# Shaping a nanobody against a Salinibacterium response regulator

A glutamate sits among the leucines of a helix, placing a negative charge in an otherwise greasy patch. It belongs to our target, a response regulator transcription factor from Salinibacterium.

Target sequence: MRLGPTVLLLRRQQDVAADTDALLDAGLTRRQADVLIALARTGGSNNELARELGMSESTVKKHLEGVFRVLQVTSRAAAVLQLRELTG

Starting nanobody: QVQLVETGGGLVQAGGSLRLSCAASGNIFSIHAMGWYRQAPGKQRELVAAILDDGNTRYADSVQGRFTISRDNAKNAVYLQMNSLTPEDTAVYFCNALAWTRENPGLLRKYWGQGTQVTVSS

Predicted structure:
Amino acid sequence: MRLGPTVLLLRRQQDVAADTDALLDAGLTRRQADVLIALARTGGSNNELARELGMSESTVKKHLEGVFRVLQVTSRAAAVLQLRELTG
Amino acid sequence: QVQLVETGGGLVQAGGSLRLSCAASGNIFSIHAMGWYRQAPGKQRELVAAILDDGNTRYADSVQGRFTISRDNAKNAVYLQMNSLTPEDTAVYFCNALAWTRENPGLLRKYWGQGTQVTVSS
Repeated sequence: MRLGPTVLLLRRQQDVAADTDALLDAGLTRRQADVLIALARTGGSNNELARELGMSESTVKKHLEGVFRVLQVTSRAAAVLQLRELTG
Repeated sequence: QVQLVETGGGLVQAGGSLRLSCAASGNIFSIHAMGWYRQAPGKQRELVAAILDDGNTRYADSVQGRFTISRDNAKNAVYLQMNSLTPEDTAVYFCNALAWTRENPGLLRKYWGQGTQVTVSS
């Protein structure tokens, strides 16, 4: 394990603006980027992401479907890996 | 793999114009997006402009209305027309592409050019 979960989460939060810009440049909307970044940070269910982001579960699902379409991926795990490639 | 080659940088007086060009070559399956970033001494690299394969563009607030990005899909090239230049535009400008390669068509990757210096004198 490279770092503890808390240290990794803090580093990701400090880089959120740069990650958002990279995802916008790849064609995501701001809300789609927010959902993907939160997913990568927490691994949360759609319900947990909805609570964190102030959205309904159905809205989170719609944003994730958009993320999958733009990035041409078919799973949450693949979307998170794609975020890492675009921001690393 | 993908190679990006920038041209068109140089020295220009304030108020002047430059046009940057960048061409992508290599084992390209598809190019999702191309764009320009810049980095001035002591600053972080920042977006200048990006253009998606569908033609949608994005600009940094600081260049909106002065710079124009365009793309030639047949040549896998991107261009940046820079007008009304000021000393604050002085930086190394990097071409960027988001592309799927034939070696890994399932993973969109970011590629960078070597950079071209733009210097705007007062």

All structures here are modelled, and every verdict on binding is a prediction drawn from them, not a measurement. Numbering is sequential along each chain, with no antibody scheme.

Initially, the binder's His32, Tyr37, Leu47, Leu52 and Arg58 meet the target's Leu24–Gly27 stretch. Its CDR3 loop reaches target Ala26, Gln72, Gln82, Leu86 and that glutamate, Glu85. Each variant makes substitutions in the baseline, the best nanobody so far.

## Leu52→Pro + Leu107→His + Arg109→Trp

Q: What do ring-shaped side chains do in CDR2 and CDR3?

A: The variant underperforms badly in silico. Leu52 originally touches target Gly27, while Leu107 and Arg109 meet target Glu85, the arginine through a salt bridge that tryptophan cannot form. No reliable pose emerges to show new contacts.

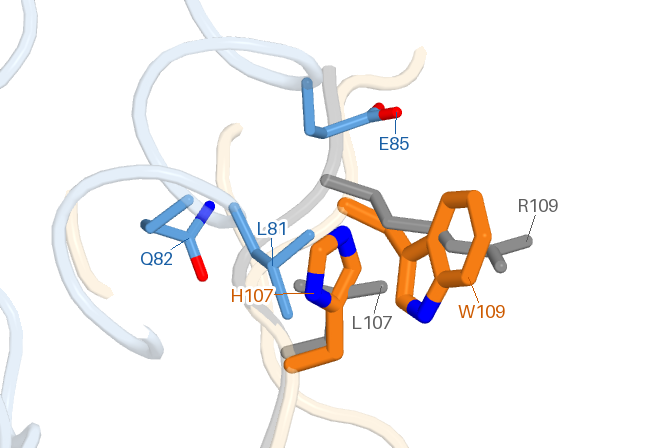
Leu107→His and Arg109→Trp near target Gln82 and Glu85, with old side chains gray, new ones orange and target residues blue. The close-ups each come from a single predicted structure, whose polar contacts are dashed; some don't hold up in repeat predictions, and the text doesn't count them.

## Arg58→Lys + Leu107→Tyr + Arg109→Ile

Q: Can lysine and isoleucine replace the arginines, alongside a new tyrosine?

A: This combination falls far below the baseline. Arg58 in CDR2 normally rests against target Leu24. Lysine keeps its charge, but isoleucine cannot pair with target Glu85. The variant's placement is uncertain, as is the cause.

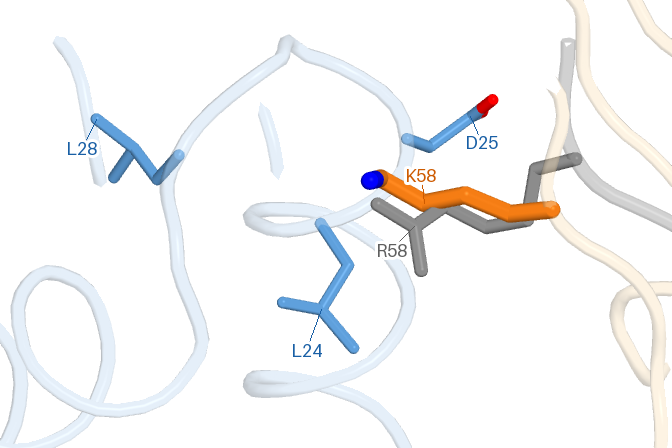
Arg58→Lys beside target Leu24, Asp25 and Leu28.

## Leu98→Gly + Gly106→Tyr + Leu107→Phe

Q: What if bulk moves along CDR3?

A: The result underperforms in silico. Glycine removes a side chain that spans target Ala26 and Leu86, possibly leaving a hollow. Without a dependable pose, the new rings cannot be judged.

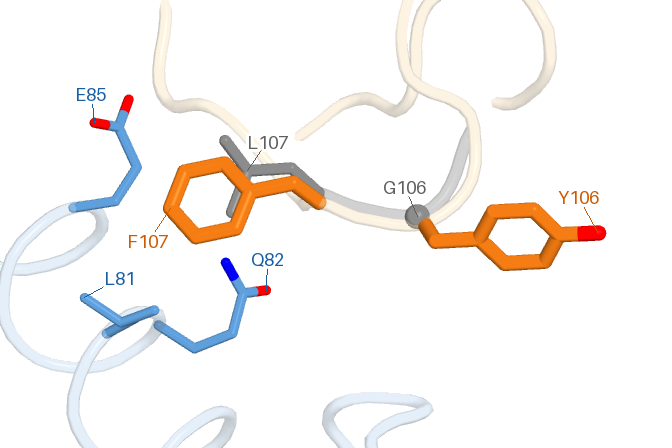
Leu107→Phe and Gly106→Tyr near target Leu81, Gln82 and Glu85.

## Leu52→Phe + Leu98→Val + Leu107→Phe

Q: How does reshaping these hydrophobic residues fare?

A: It underperforms the baseline. Phe52 extends from target Gly27 to Asp25 and Ala26, and Phe107 adds target Leu81 and Gln82. However, Val98 trades target Ala26 and Leu86 for Asp25, and binder Lys110 loses its hydrogen bond to Leu86. Those losses may outweigh the broader packing.

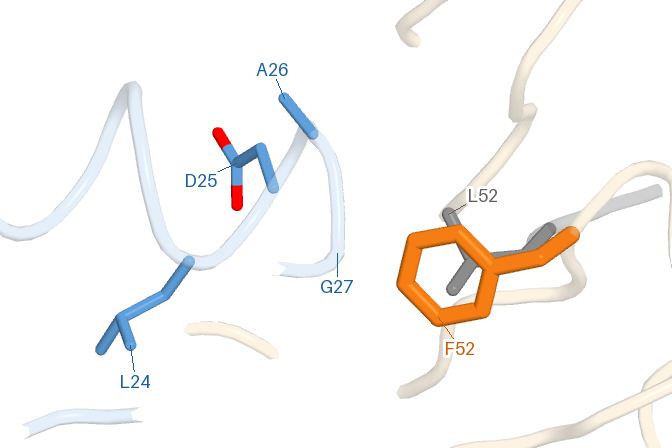
Leu52→Phe beside target Asp25, Ala26 and Gly27.

## Leu107→Phe + Leu108→Ile

Q: What happens when neighboring CDR3 leucines change together?

A: The pair outperforms in silico and is carried forward. Phe107 spreads beyond target Glu85 to Leu81 and Gln82. Ile108 keeps the backbone hydrogen bond to target Gln82, and packs against Leu71 and Gln82 instead of Leu86. Binder Lys110 also gains hydrogen bonds. Fuller coverage of the helices plausibly helps.

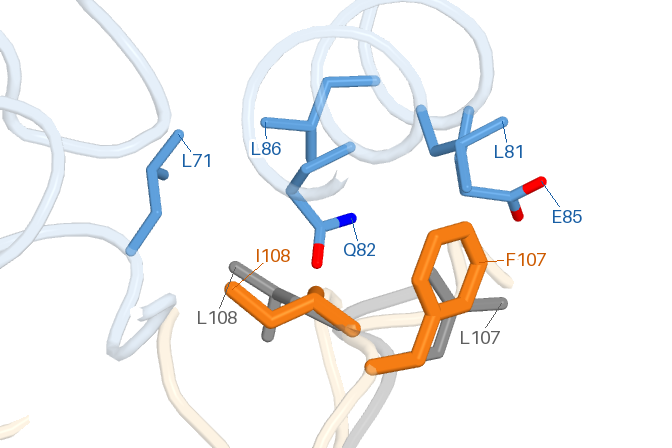
Leu107→Phe and Leu108→Ile among target Leu71, Leu81, Gln82 and Glu85.

## Leu98→Val + Gly106→Glu

Q: Does CDR3 accept a shorter side chain and an added acid?

A: Predicted binding drops sharply, and no trustworthy pose remains. Valine may fail to span target Ala26 and Leu86 as leucine does. Glutamate, replacing a glycine that only grazes target Gln72, also brings negative charge toward an acidic site.

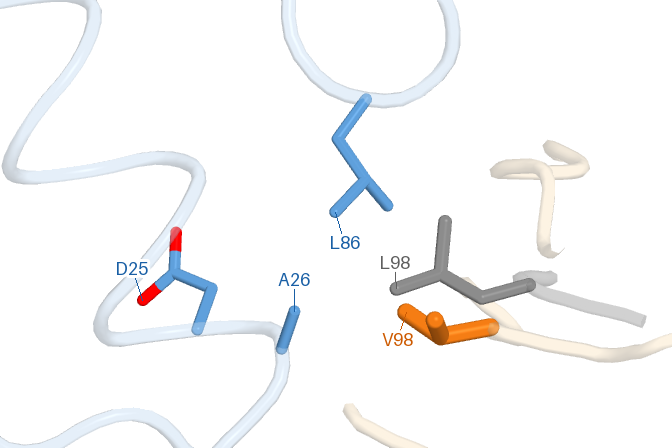
Leu98→Val near target Asp25, Ala26 and Leu86.

## Leu52→Phe + Trp100→Arg + Ile108→Met

Q: What comes of adding a ring to CDR2, and arginine and methionine to CDR3?

A: This variant outperforms in silico, becoming the baseline. Where tryptophan leans on target Gln72, Arg100 hydrogen-bonds to it and to the Leu71 backbone, which suits a polar loop. Phe52 adds target Asp25, and Met108 preserves isoleucine's contacts. Elsewhere, binder Asp53 gains a hydrogen bond to Gln72, while Arg58 gains one to target Leu24 and loses a salt bridge to Asp21. No substitution can claim sole credit.

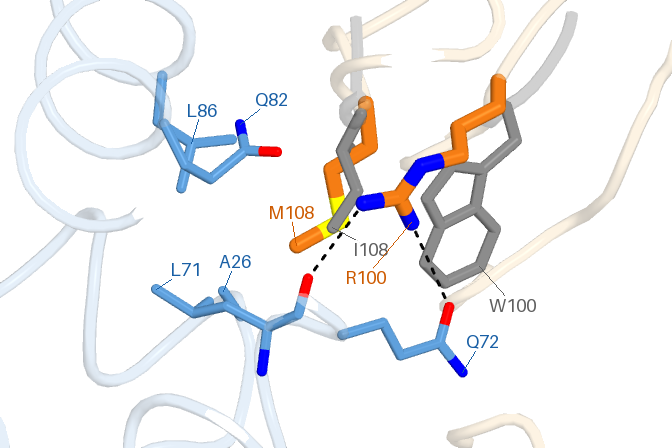
Ile108→Met and Trp100→Arg with target Leu71, Gln72 and Gln82.

## Phe52→Leu + Phe107→Met + Met108→Leu

Q: Suppose the original leucines return at 52 and 108, with methionine at 107?

A: The design underperforms. Leu52 retains only target Gly27, Met107 gives up target Ala78 and Leu81, and Leu108 shifts its packing to target Leu86. Binder Asp53 and Arg58 lose their new hydrogen bonds, suggesting a looser fit.

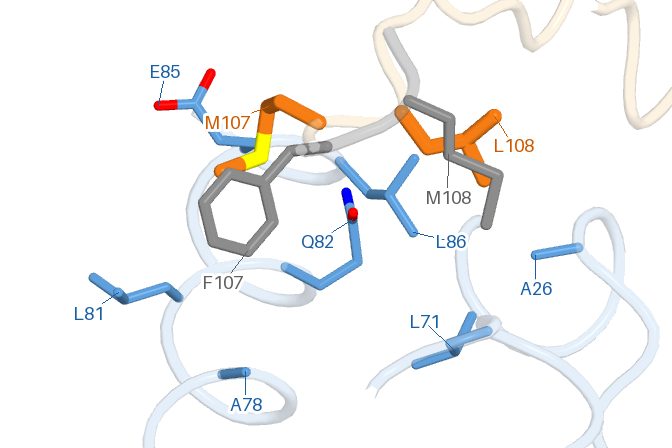
Phe107→Met and Met108→Leu near target Leu71, Ala78, Leu81 and Leu86.

## Phe52→Leu + Arg58→His + Leu98→His

Q: How do leucine and histidines suit the surface around target Asp25?

A: They underperform by a wide margin in silico. The baseline's Arg58 forms a salt bridge with Asp25, which shorter, mostly neutral histidine is unlikely to reproduce. His98 also adds polarity where leucine meets target Ala26. The pose is too uncertain to check either idea.

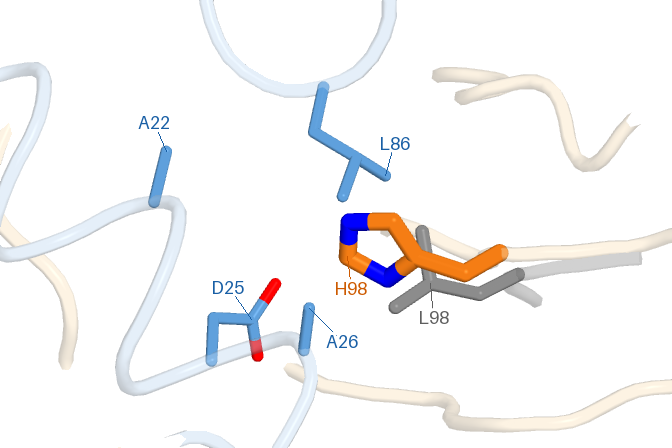
Leu98→His near target Asp25, Ala26 and Leu86.

## Leu98→Met + Gly106→Tyr + Phe107→Leu

Q: What about methionine at 98, with the aromatic ring moved from 107 to 106?

A: Together they outperform in silico, and all enter the baseline. Flexible Met98 reaches target Asp25 as well as Ala26. Tyr106 only brushes target Gln82, and Leu107 releases target Ala78 and Leu81. The gain may lie partly with their neighbors: Met108 moves from target Leu71 to Leu86, Arg109 packs against target Glu85, and Lys110 hydrogen-bonds to Leu86's backbone.

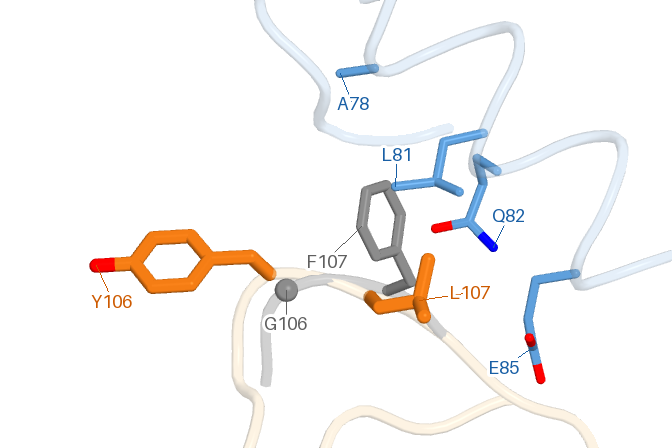
Phe107→Leu and Gly106→Tyr beside target Ala78, Leu81, Gln82 and Glu85.

## Phe52→Met + Arg58→Val + Arg109→His

Q: Can methionine, valine and histidine take over these positions?

A: The variant underperforms heavily, and its pose shifts. Met52 loses target Asp25, and Val58 holds no lasting contact. His109 hydrogen-bonds to target Glu85, but both arginine salt bridges are gone, a likely cost.

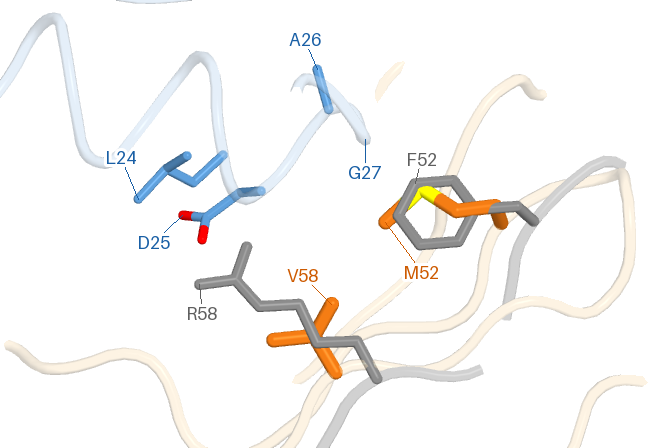
Phe52→Met and Arg58→Val along target Leu24 to Gly27.

## Arg58→Ser + Arg100→Asn + Leu107→Asn

Q: How do small, neutral polar side chains compare?

A: In silico they trail far behind, with no settled pose. Ser58 and Asn100 probably lack arginine's reach to target Asp25 and Leu71, respectively. Asn107 replaces a hydrophobic side chain that lies against target Gln82 and Glu85.

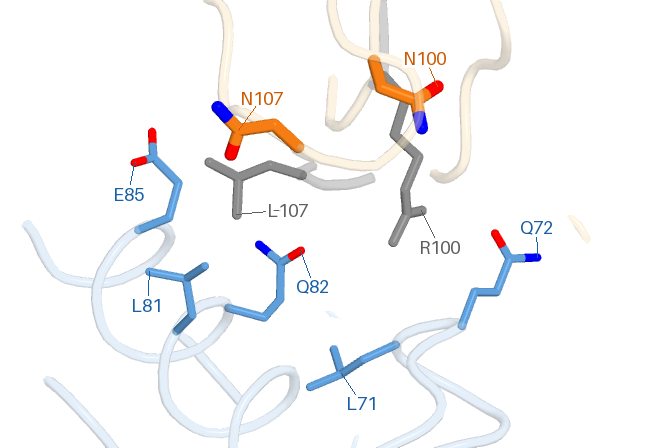
Leu107→Asn and Arg100→Asn, overlaid on the baseline's pose, near target Leu71, Gln72, Gln82 and Glu85.

## Arg58→Asp + Leu107→Val + Arg109→Val

Q: What follows from reversing a CDR2 charge and adding valines to CDR3?

A: A large predicted loss follows. Asp58 would put an acid where arginine pairs with target Asp25, and Val109 has no charge to offer target Glu85. Repulsion is plausible, though the complex cannot be modelled with confidence.

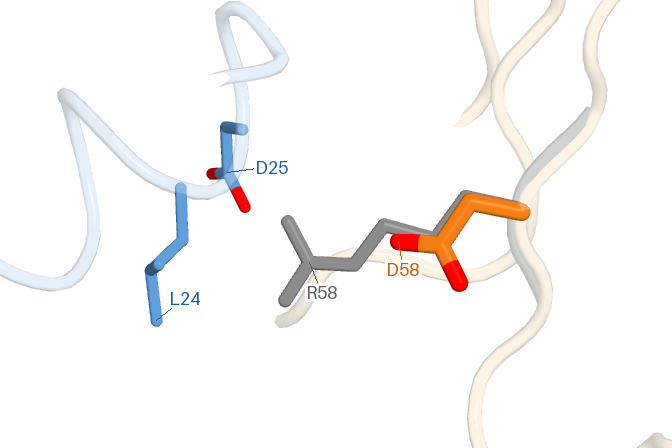
Arg58→Asp, overlaid on the baseline's pose, beside target Leu24 and Asp25.

## Arg100→Lys + Leu107→Glu + Arg109→Leu

Q: How does a different charge pattern in CDR3 perform?

A: It underperforms severely in silico. Lys100 stays positive but loses arginine's hydrogen bonds, merely grazing target Gln72. Glu107 sets a negative charge beside target Glu85 just as Leu109 gives up the salt bridge, probably turning attraction into repulsion.

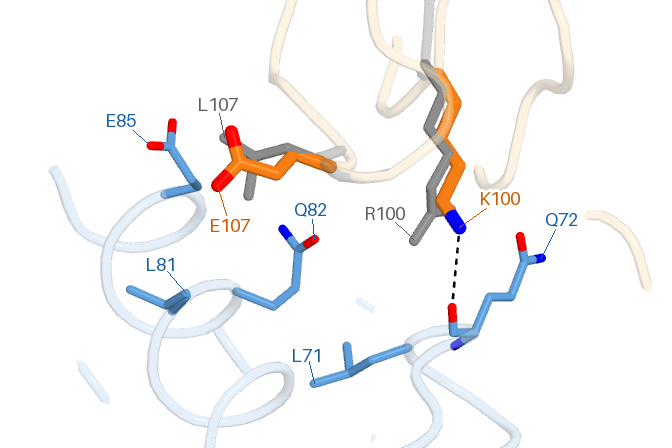
Leu107→Glu and Arg100→Lys near target Leu71, Gln72 and Glu85.

## Asp53→Pro + Met98→Phe + Arg109→Met

Q: What does a more hydrophobic interface bring?

A: It underperforms the baseline. Pro53 loses a faint contact with target Gln72, while Phe98 adds target Leu86. Met109 still lies against target Glu85 without a salt bridge, suggesting that packing alone does not replace charge.

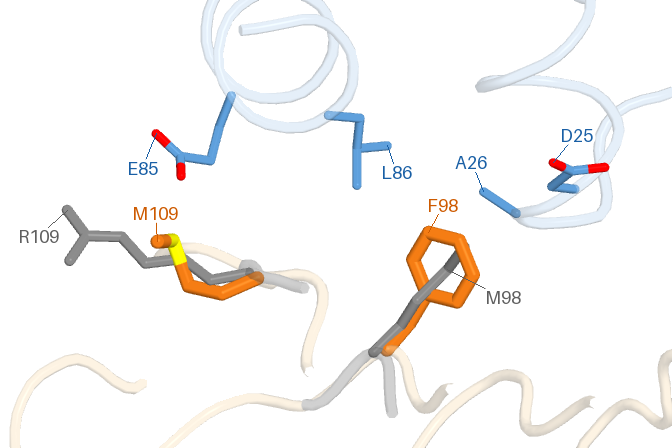
Met98→Phe and Arg109→Met with target Asp25, Ala26, Glu85 and Leu86.

## Leu107→Ser + Arg109→Ala

Q: What if the side chains facing target Glu85 shrink?

A: The trimmed variant underperforms in silico. Ser107 scarcely reaches target Gln82, and Ala109 has no stable partner, so both let go of Glu85. Binder Met108 regains target Leu71, apparently without making up the difference.

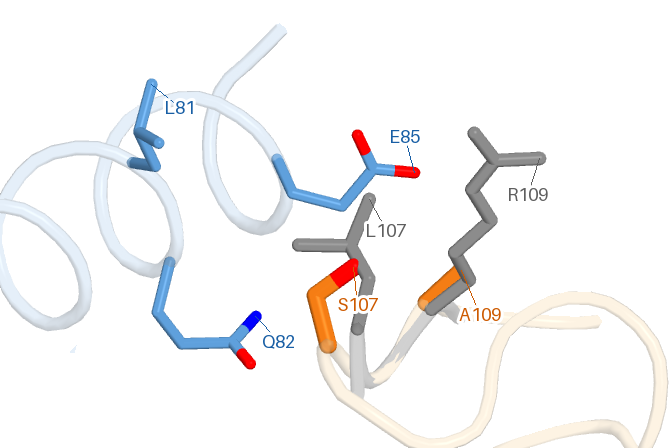
Leu107→Ser and Arg109→Ala near target Leu81, Gln82 and Glu85.

## Leu52→Phe + Leu98→Met + Trp100→Arg + Gly106→Tyr + Leu108→Met

These accumulated substitutions define the best design, which far outperforms the start in silico and has a confidently predicted interface.

Final nanobody: QVQLVETGGGLVQAGGSLRLSCAASGNIFSIHAMGWYRQAPGKQRELVAAIFDDGNTRYADSVQGRFTISRDNAKNAVYLQMNSLTPEDTAVYFCNAMARTRENPYLMRKYWGQGTQVTVSS

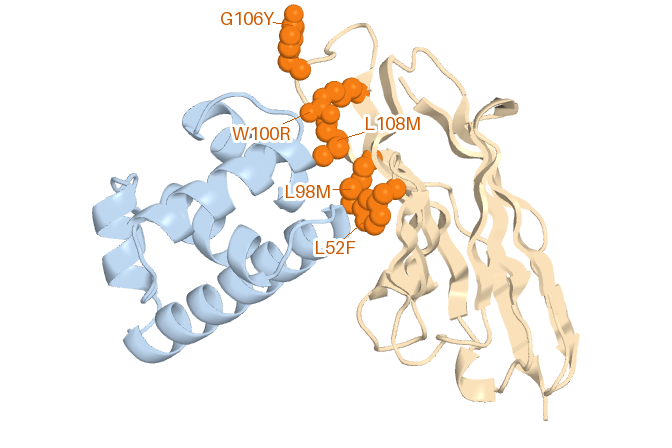
The final complex, with the target pale blue, the binder pale orange and side chains changed from the start as orange spheres.

## What this target wants

The predictions favor arginines at binder positions 58 and 109, paired with target Asp25 and Glu85. Every variant replacing either underperforms, though always alongside other substitutions. Arginine is also favored at 100, where it hydrogen-bonds to target Leu71 and Gln72.

Between these anchors, the models prefer hydrophobic side chains: Phe52 and Met98 over target Asp25 and Ala26, leucine or phenylalanine at 107 against target Gln82 and Glu85, and Met108 against target Gln82 and Leu86. Binder His32, Tyr37 and Lys110 supply hydrogen bonds, but alternatives are untested.

The predictions argue against acids near the target's acids, small polar residues at 107, and shortening position 98 to glycine or valine.